# Mutational analysis of an antibody Fv against an HTH-type transcriptional regulator

## The starting design

The starting design is an antibody Fv modelled against a helix-turn-helix (HTH) transcriptional regulator from the TACK group, possibly a single domain of it.

Target sequence: MQSQSSIEEGKNIKKPQKAGIFEENGVLYVNGDEYIIRVTSALANSTRLFILKYIKEHESDVGEIADLIKQSKANASAQIKKLEEAGLIRTTYKPGQRGVKKITVSNVKQIVINLE

Starting Fv sequence: VH: QVQLQQSGPGLVKPSQTLSLTCGISGDSGSKDFLLLNWLRQSPSRGLEWLGRTLISDKVYNDYAVSMKSRITINPDTSRNQFSLQLNSVTPEDTAVYYCARASFEESDDAQYYFDVWGRGTLVTVSS VL: QSVLTQPPSASGTPGQRVTISCSGSSSNIGDNEVNWYQQVPGKPPKLLIYYSNNRPSGVSDRFSGSKSGTSASLAISGLQSEDEADYYCEALDSSLKEYVFGGGTKLTVL

Predicted complex (target, then binder):
């Protein structure tokens, strides 16, 4: 009697690694040269790294960040934008005293850079 | 463009609950939030803001002080709808009721403006 | 009584410039921006001016807004028959923490 083992194929279609920045469960996956440069450039600044670490513990508006880094709101907004474009922080909206406030938050715990 | 479609009964008896629904359709762009409001208009009181729901990471509701004891606004994101309930109505609650979407320019504690309105629903409170 | 005060009516002839005033207090117009709405009879309000002097896309440049102190003004130049409508001002009131409206101005084009 011929014994035969079969490996079930066809359900594991090879999937190309998408270029981009993707977040899952606090892990930021970074694929492709353009996105790797964007994320590493965002982190290669002591002020932005400090902002990122602060936001992880404290939801903050741009005014609070400006006060924290002792810079203008325009400067703080520019730093926040670089972090946001890298996927390291995001913004949400909450009621304020008068209207609506834009708040920065981060859930990123780990960054995985794929060089392939 | 966002569009708002209102529905609900046009006649309610005194002491009962007024209930209205507003459907949201169309392309809102890539906004990370919705800011939805109920207003009403009557000859005796003019235009009045009743309350809002802010849908972002969470849902935040706020109501006019004069309405807080009687009003509930319920978002239903699974059906792209939000509703108004107004308890214990009297003839003074007779009005055209509007749902409206608001927008604002991003700034600290931004004031908003009502840029999309539903067609209105006349609700008459009468025996 | 409306929190913001508007004249109940205004009128003009085609081609004229007409202004509609809106009076408030320090807690509303004084501290905050003013929005304006046009309402054609039988229809909902339509945003006409936001943040005191901005026009949304699709609103004619014949409409303009301004504010000074605790008062605001809507100006309509080159008056046309289709401008016949009710006009409402609106602002946030910081003391009430509510959005408040004027009583409306009925504009008649003669």
């Amino acid at each position: 009697m011929q014994s035969q083992s079969s490996i079930e194929e066809g359900k594991n279609i090879k999937k190309p690694q998408k270029a981009g920045i993707f977040e899952e469960n606090g892990v930021l996956y970074v694929n492709g040269d353009e996105y790797i440069i964007r994320v590493t450039s965002a982190l290669a600044n002591s002020t932005r790294l400090f902002i990122l670490k602060y936001i992880k513990e404290h939801e903050s508006d741009v005014g609070e960040i400006a006060d924290l880094i002792k810079q203008s709101k325009a400067n703080a907004s520019a730093q926040i934008k670089k972090l946001e474009e890298a996927g390291l922080i995001r913004t949400t909206y909450k009621p304020g005293q008068r209207g609506v406030k834009k708040i920065t938050v981060s859930n990123v715990k780990q960054i995985v850079i794929n060089l392939e | 463009q966002v569009q708002l479609q209102q529905s609900g009964p046009g006649l309610v008896k005194p002491s009962q609950t007024l209930s209205l629904t507003c459907g949201i359709s169309g392309d809102s762009g890539s906004k990370d939030f919705l800011l939805l409001n109920w207003l009403r208009q009557s000859p005796s009181r003019g235009l009045e803001w009743l309350g809002r729901t802010l849908i972002s990471d969470k849902v935040y509701n706020d109501y006019a002080v004069s309405m807080k004891s009687r009003i509930t606004i319920n978002p239903d994101t699974s059906r792209n709808q939000f509703s108004l309930q107004l308890n214990s109505v009297t003839p003074e609650d007779t009005a055209v009721y509007y749902c409206a979407r608001a927008s604002f320019e991003e700034s600290d504690d931004a004031q908003y403006y009502f840029d999309v309105w539903g067609r209105g629903t006349l609700v008459t409170v009468s025996s | 009584q409306s929190v913001l005060t508007q004249p109940p009516s205004a009128s003009g002839t085609p081609g004229q410039r007409v202004t509609i005033s809106c009076s408030g207090s320090s807690s509303n117009i004084g501290d905050n921006e003013v929005n304006w709405y046009q309402q054609v009879p039988g229809k909902p309000p339509k945003l006409l001016i936001y943040y005191s002097n901005n026009r949304p896309s699709g609103v004619s440049d014949r409409f303009s807004g301004s504010k000074s102190g605790t008062s605001a003004s809507l100006a309509i130049s080159g008056l046309q028959s289709e401008d016949e409508a009710d006009y409402y001002c609106e602002a946030l009131d910081s003391s009430l923490k509510e959005y408040v409206f004027g009583g409306g101005t009925k504009l008649t084009v003669l």

Numbering runs sequentially along each chain rather than following an antibody scheme. H: and L: mark the heavy and light chains, and residues without a prefix belong to the target. All structures and mutational effects described here come from computational prediction, not measurement.

The Fv sits across two target strands and the loop joining them. On the first strand, H:Phe33 and H:Phe104 pack against Tyr93, H:Leu54 and H:Tyr60 cover Lys94 and Pro95, and H:Asp57 forms a salt bridge with Arg90. CDR-H3 follows the loop onto the second strand, where H:Ala110 makes a backbone hydrogen bond with Val100. The light chain meets the loop at Arg98.

## H:leucine 54 to glutamine, H:aspartate 108 to lysine, H:aspartate 109 to tryptophan

H:Leu54, in CDR-H2, packs on Lys94 and Pro95. In CDR-H3, H:Asp108 lies near the like-charged Asp61, while H:Asp109 hydrogen-bonds to the backbone from Gln97 to Gly99.

The variant is predicted to be strongly deleterious and has no reliable binding pose. Any relief of charge repulsion may be outweighed by losing a nonpolar contact and the aspartate's hydrogen bonds.

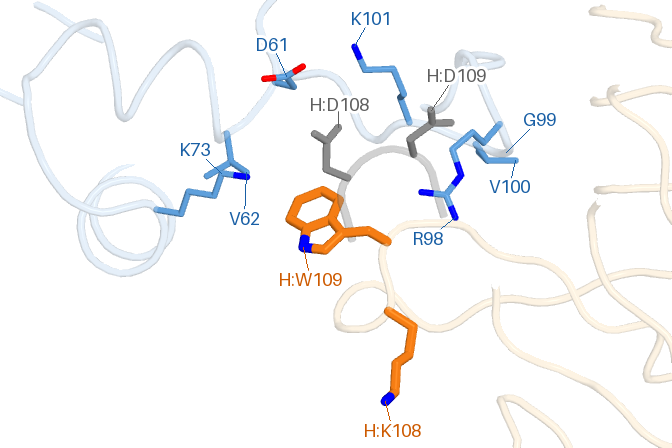
H:aspartate 109 to tryptophan and H:aspartate 108 to lysine, overlaid on the earlier pose near Asp61 and Arg98 to Lys101, with old side chains gray, new ones orange and target residues blue. Here and below, any dashes link polar atoms that lie close in one sampled model; only those that persist from model to model count as bonds in the text.

## H:leucine 54 to isoleucine, H:tyrosine 60 to asparagine, H:phenylalanine 104 to leucine

H:Leu54 and H:Tyr60 share the Lys94–Pro95 surface, and H:Phe104 touches Tyr93 and Val100.

This combination is computed to be highly unfavorable, again without a dependable pose. Removing two aromatic rings plausibly leaves too little surface to hold the strands.

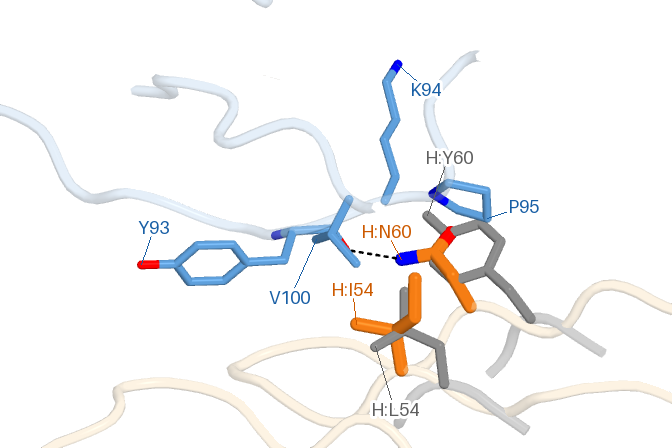
H:leucine 54 to isoleucine and H:tyrosine 60 to asparagine beside Tyr93, Lys94 and Pro95.

## H:leucine 54 to tyrosine, H:tyrosine 60 to leucine, H:glutamate 106 to tryptophan

The CDR-H2 pair over Lys94 and Pro95 exchange side chains. H:Glu106, in CDR-H3, bonds to Tyr93 and pairs with Lys102.

A much weaker binder is expected, and its placement is uncertain. The pair may not be interchangeable, although the bulky tryptophan could also be responsible.

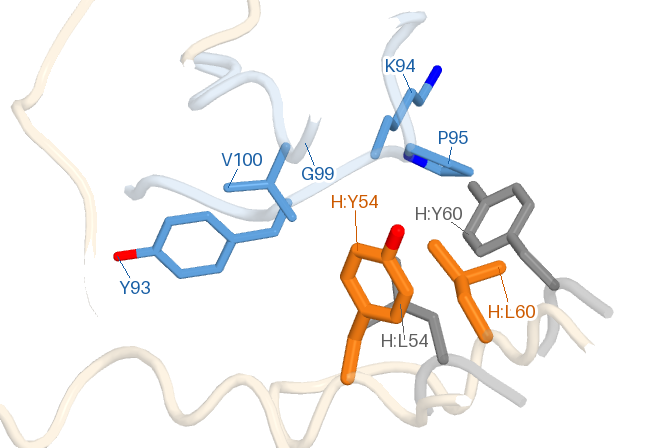
H:leucine 54 to tyrosine and H:tyrosine 60 to leucine near Lys94 and Pro95.

## H:phenylalanine 104 to tryptophan, H:glutamine 111 to glutamate, L:aspartate 31 to serine

H:Phe104 rests on Tyr93 and Val100, H:Gln111 in CDR-H3 has no stable contact, and L:Asp31 in CDR-L1 only grazes Arg98.

The mutations are predicted to be beneficial, and this variant becomes the running best. H:Trp104 keeps both partners, while H:Glu111 packs against Arg98 and forms a salt bridge with it, a plausible source of the gain. L:Ser31 remains marginal. H:Asp108 escapes the repulsion from Asp61 and gains a backbone hydrogen bond with Lys102.

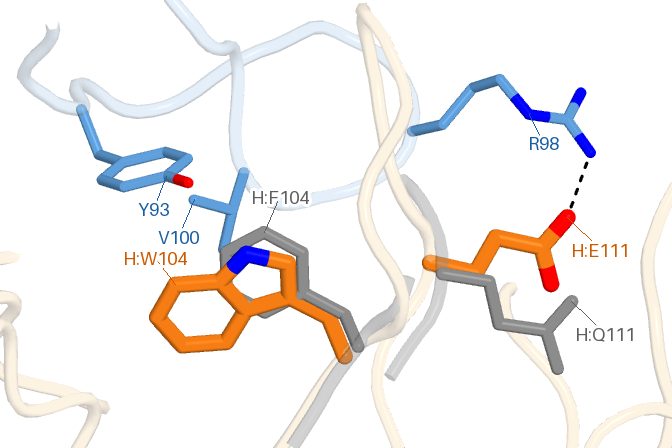
H:phenylalanine 104 to tryptophan and H:glutamine 111 to glutamate with Tyr93, Arg98 and Val100.

## H:aspartate 108 to glutamate, H:aspartate 109 to tyrosine, L:serine 31 to isoleucine

In the running best, H:Asp108 pairs with Lys73 and bonds to the Lys102 backbone. H:Asp109 grips the loop backbone, and L:Ser31 brushes Arg98.

The result is computed to be very unfavorable. Neither new heavy-chain residue holds a contact, L:Ile31 stays peripheral, and Arg98 loses interactions with H:Glu111 and L:Asn32. The larger side chains may prevent CDR-H3 from seating.

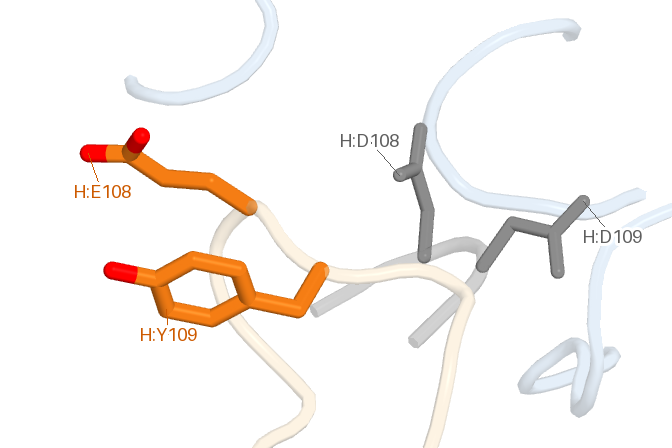
H:aspartate 109 to tyrosine and H:aspartate 108 to glutamate, with the old binder overlaid on the new pose and no target residue close enough to draw.

## H:tyrosine 60 to lysine, L:serine 31 to threonine, L:tyrosine 99 to arginine

H:Tyr60 covers Lys94 and Pro95, L:Ser31 lies at the edge of Arg98, and L:Tyr99 in CDR-L3 hydrogen-bonds to that arginine's backbone.

The variant is expected to be a weaker binder. H:Lys60 retains only Pro95, and both new light-chain residues merely skim Arg98. Adding positive charges beside Lys94 and Arg98 probably compounds the lost contacts.

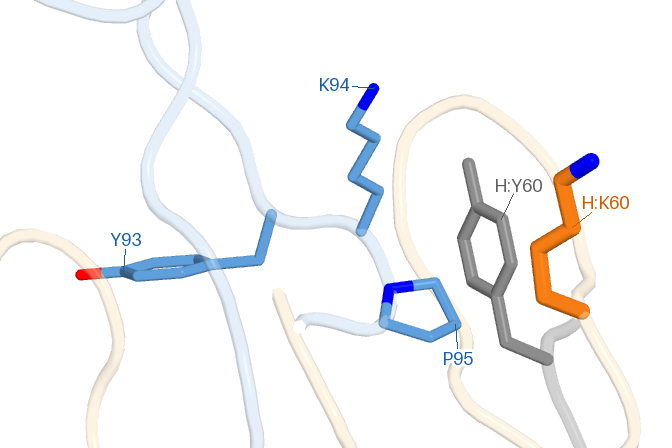
H:tyrosine 60 to lysine beside Tyr93, Lys94 and Pro95.

## H:phenylalanine 33 to methionine, H:leucine 35 to isoleucine, H:tyrosine 112 to histidine

In CDR-H1, H:Phe33 packs on Thr92 and Tyr93, and H:Leu35 just reaches Val100. H:Tyr112, in CDR-H3, lies against Gly99.

These mutations are predicted to be severely deleterious, and no trustworthy pose emerges. Flexible methionine and the smaller histidine may be poor substitutes for broad rings against the strand and loop.

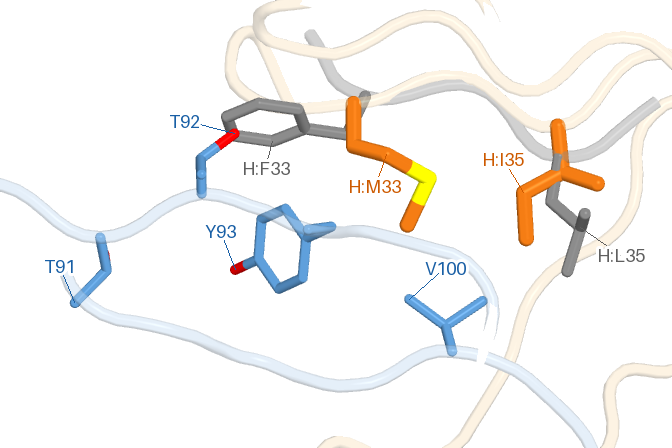
H:phenylalanine 33 to methionine and H:leucine 35 to isoleucine near Thr92, Tyr93 and Val100.

## H:aspartate 32 to asparagine, H:leucine 36 to isoleucine, L:asparagine 32 to phenylalanine

Neither CDR-H1 residue makes a persistent target contact. L:Asn32, in CDR-L1, hydrogen-bonds to Arg98.

The combination is computed to be favorable and is carried forward as the running best. L:Phe32 packs on Arg98, and the L:Ser31 backbone gains a hydrogen bond to it, although H:Asp109 loosens its hold on the loop. An aromatic face suits arginine's flat, charged end, but indirect effects of the heavy-chain mutations, still out of contact, cannot be excluded.

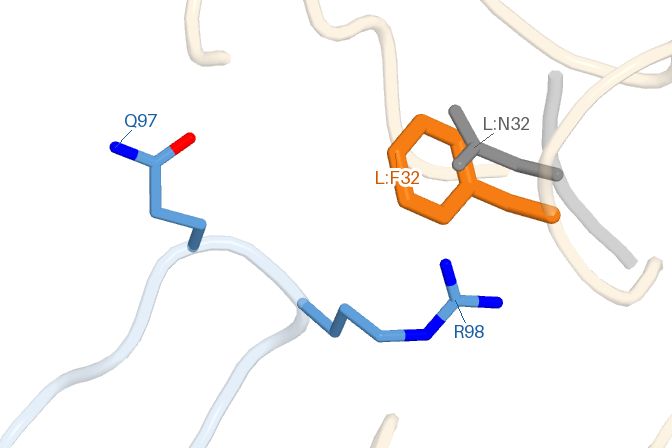
L:asparagine 32 to phenylalanine beside Gln97 and Arg98.

## H:phenylalanine 33 to tyrosine, H:aspartate 57 to glycine, H:tryptophan 104 to phenylalanine

H:Phe33 and H:Trp104 both pack on Tyr93. H:Asp57, in CDR-H2, pairs with Arg90 and hydrogen-bonds to Thr92.

The net effect is predicted to be neutral, so the running best stands. Both new rings keep Tyr93. H:Gly57 makes no lasting contact, but H:Asn32 and H:Ser56 gain hydrogen bonds to Thr91 and Thr92, respectively. The Arg90 salt bridge appears dispensable, perhaps through this compensation.

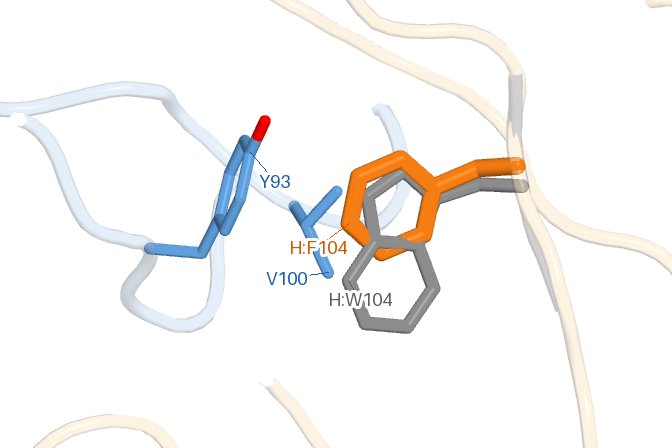
H:tryptophan 104 to phenylalanine against Tyr93 and Val100.

## H:phenylalanine 33 to leucine, H:arginine 52 to threonine, H:leucine 54 to tryptophan

H:Phe33 contacts Thr92 and Tyr93, H:Arg52 in CDR-H2 lightly touches Pro95 and Gly99, and H:Leu54 now spans Tyr93 to Pro95.

A far weaker binder is expected. H:Leu33 packs on Tyr93 and Val100, H:Thr52 loses touch, and H:Trp54 keeps only Lys94 and Pro95. These modest changes do not explain so large a decline.

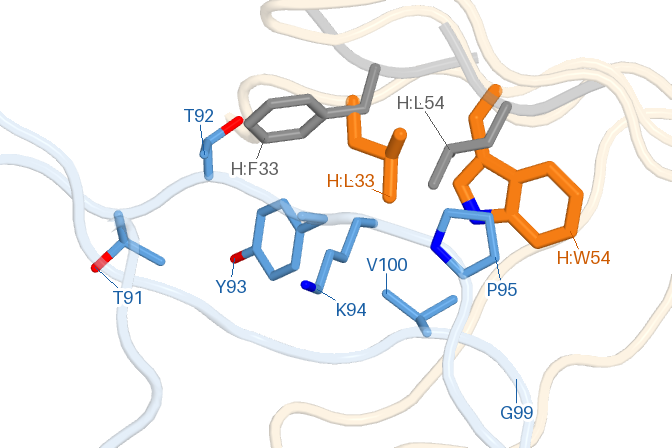
H:leucine 54 to tryptophan and H:phenylalanine 33 to leucine around Thr92 to Pro95 and Val100.

## H:phenylalanine 33 to tyrosine, H:aspartate 57 to leucine, H:glutamate 106 to proline

H:Phe33 lies on Thr92 and Tyr93, while H:Asp57 and H:Glu106 form salt bridges with Arg90 and Lys102, respectively.

This variant is predicted to be beneficial and replaces the running best. H:Tyr33 keeps Tyr93, H:Leu57 packs on Glu59 and Val105, and H:Pro106 only grazes Tyr93. H:Asp109 slips further from Arg98. New nonpolar packing and a stiffer CDR-H3 may outweigh the two lost salt bridges.

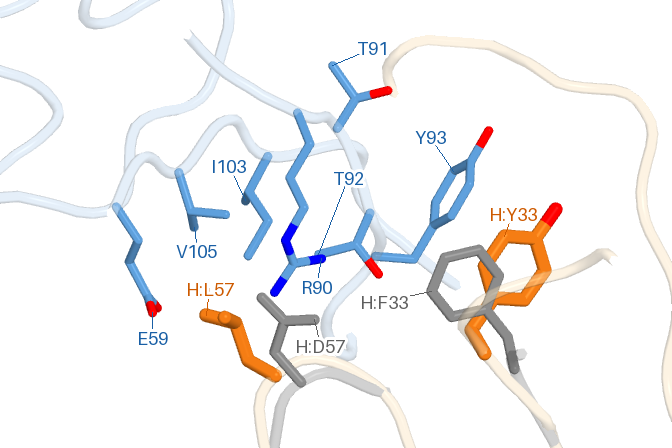
H:aspartate 57 to leucine and H:phenylalanine 33 to tyrosine among Glu59, Arg90, Tyr93 and Val105.

## H:tyrosine 33 to glycine, H:leucine 57 to valine, H:aspartate 108 to glycine

H:Tyr33 covers Tyr93, and H:Leu57 reaches Glu59 and Val105. H:Asp108 packs on Val62 and bonds to the Lys102 backbone.

The mutations are computed to be unfavorable. H:Gly33 gives up Tyr93, H:Val57 keeps only Val105, and H:Gly108 preserves just the backbone bond. New contacts elsewhere apparently cannot repay the lost side-chain packing.

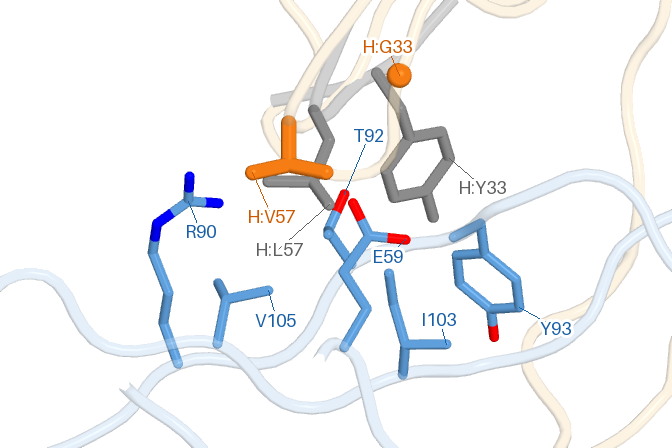
H:leucine 57 to valine and H:tyrosine 33 to glycine near Glu59, Tyr93 and Val105.

## H:arginine 52 to glutamine, H:proline 106 to isoleucine, H:aspartate 109 to serine

All three residues make only glancing contacts: H:Arg52 with Pro95 and Gly99, H:Pro106 with Tyr93, and H:Asp109 with Arg98, Val100 and Lys101.

The variant is predicted to be strongly deleterious. H:Gln52 loses contact, the other two remain marginal, and H:Glu111 trades packing on Arg98 for a backbone bond. The contacts explain little, so the original residues may act through loop shape or overall charge.

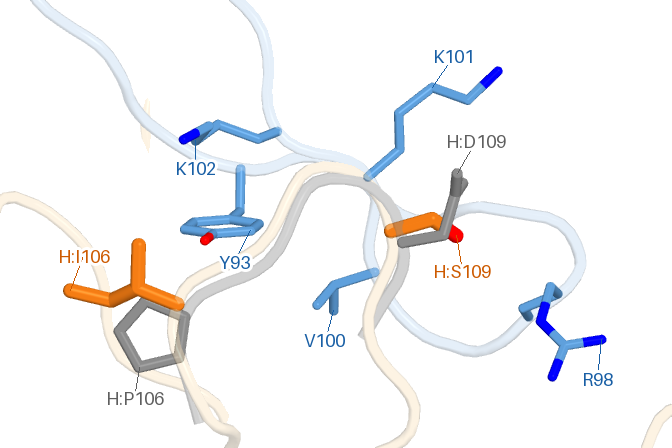
H:aspartate 109 to serine and H:proline 106 to isoleucine near Tyr93, Arg98, Lys101 and Lys102.

## H:tyrosine 60 to histidine, H:aspartate 109 to phenylalanine, L:serine 31 to alanine

H:Tyr60 packs on Lys94 and Pro95, H:Asp109 skirts Arg98, Val100 and Lys101, and the L:Ser31 backbone bonds to Arg98.

Binding is expected to be weaker. H:His60 loses Lys94, and L:Ala31 loses the hydrogen bond. H:Phe109 packs on Lys101, but that probably does not offset these losses and the removal of an acid from a basic region.

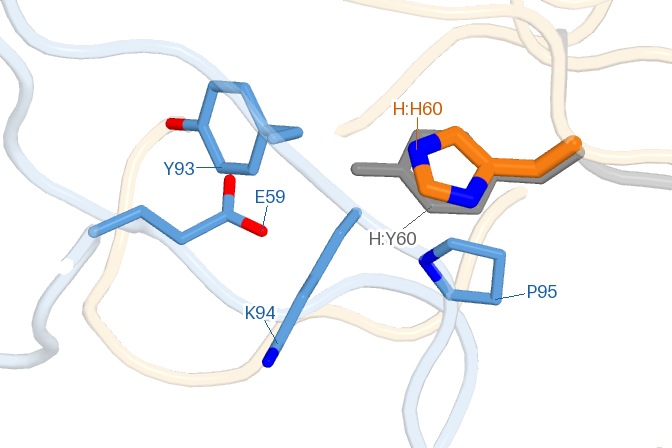
H:tyrosine 60 to histidine with Glu59, Tyr93, Lys94 and Pro95.

## H:leucine 57 to aspartate, H:proline 106 to glutamate, L:phenylalanine 32 to arginine

H:Leu57 packs on Glu59 and Val105, H:Pro106 brushes Tyr93, and L:Phe32 lies against Arg98.

The combination is computed to be unfavorable. The two reversions restore the salt bridges to Arg90 and Lys102 but surrender the Val105 contact. L:Arg32 still packs on Arg98, now charge against like charge, and the L:Ser31 hydrogen bond disappears. Both repulsion and lost packing probably contribute.

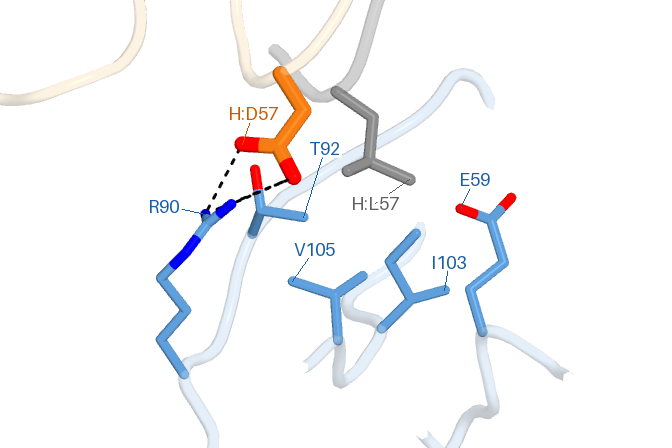
H:leucine 57 to aspartate among Glu59, Arg90, Thr92 and Val105.

## The final design

The best design overall is the variant that introduces H:Tyr33, H:Leu57 and H:Pro106. It inherits H:Asn32, H:Ile36, H:Trp104, H:Glu111, L:Ser31 and L:Phe32. It is expected to be a much stronger binder than the starting Fv, although its predicted interface is only moderately confident.

Final Fv sequence: VH: QVQLQQSGPGLVKPSQTLSLTCGISGDSGSKNYLLINWLRQSPSRGLEWLGRTLISLKVYNDYAVSMKSRITINPDTSRNQFSLQLNSVTPEDTAVYYCARASWEPSDDAEYYFDVWGRGTLVTVSS VL: QSVLTQPPSASGTPGQRVTISCSGSSSNIGSFEVNWYQQVPGKPPKLLIYYSNNRPSGVSDRFSGSKSGTSASLAISGLQSEDEADYYCEALDSSLKEYVFGGGTKLTVL

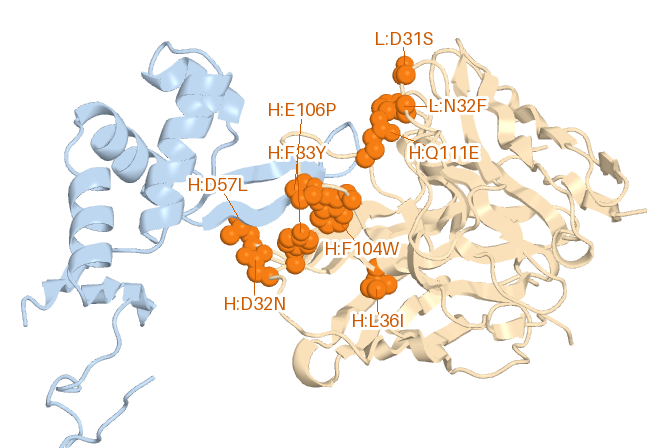
The final complex, with the target pale blue, the binder pale orange and side chains that differ from the start shown as orange spheres.

## What the target wants from a binder

Because every variant combines mutations, preferences at single positions remain inferences. Along the strands, the predictions favor aromatic rings at H:33 and H:104 against Tyr93, H:Leu54 and H:Tyr60 over Lys94 and Pro95, and a leucine at H:57 reaching Val105. Backbone hydrogen bonds from H:Asp108 and H:Ala110 hold Lys102 and Val100, with H:Tyr112 covering Gly99 and Val100. At Arg98, they favor an acid at H:111, an aromatic ring at L:32 and a small serine at L:31.

The salt bridges to Arg90 and Lys102 appear expendable. The predictions disfavor positive charge beside Lys94 or Arg98, non-aromatic residues at H:33, and replacement of H:Leu54 or H:Tyr60. They also argue for retaining H:Arg52 and H:Asp109 despite their faint final contacts, since every variant that replaces either is predicted to be deleterious.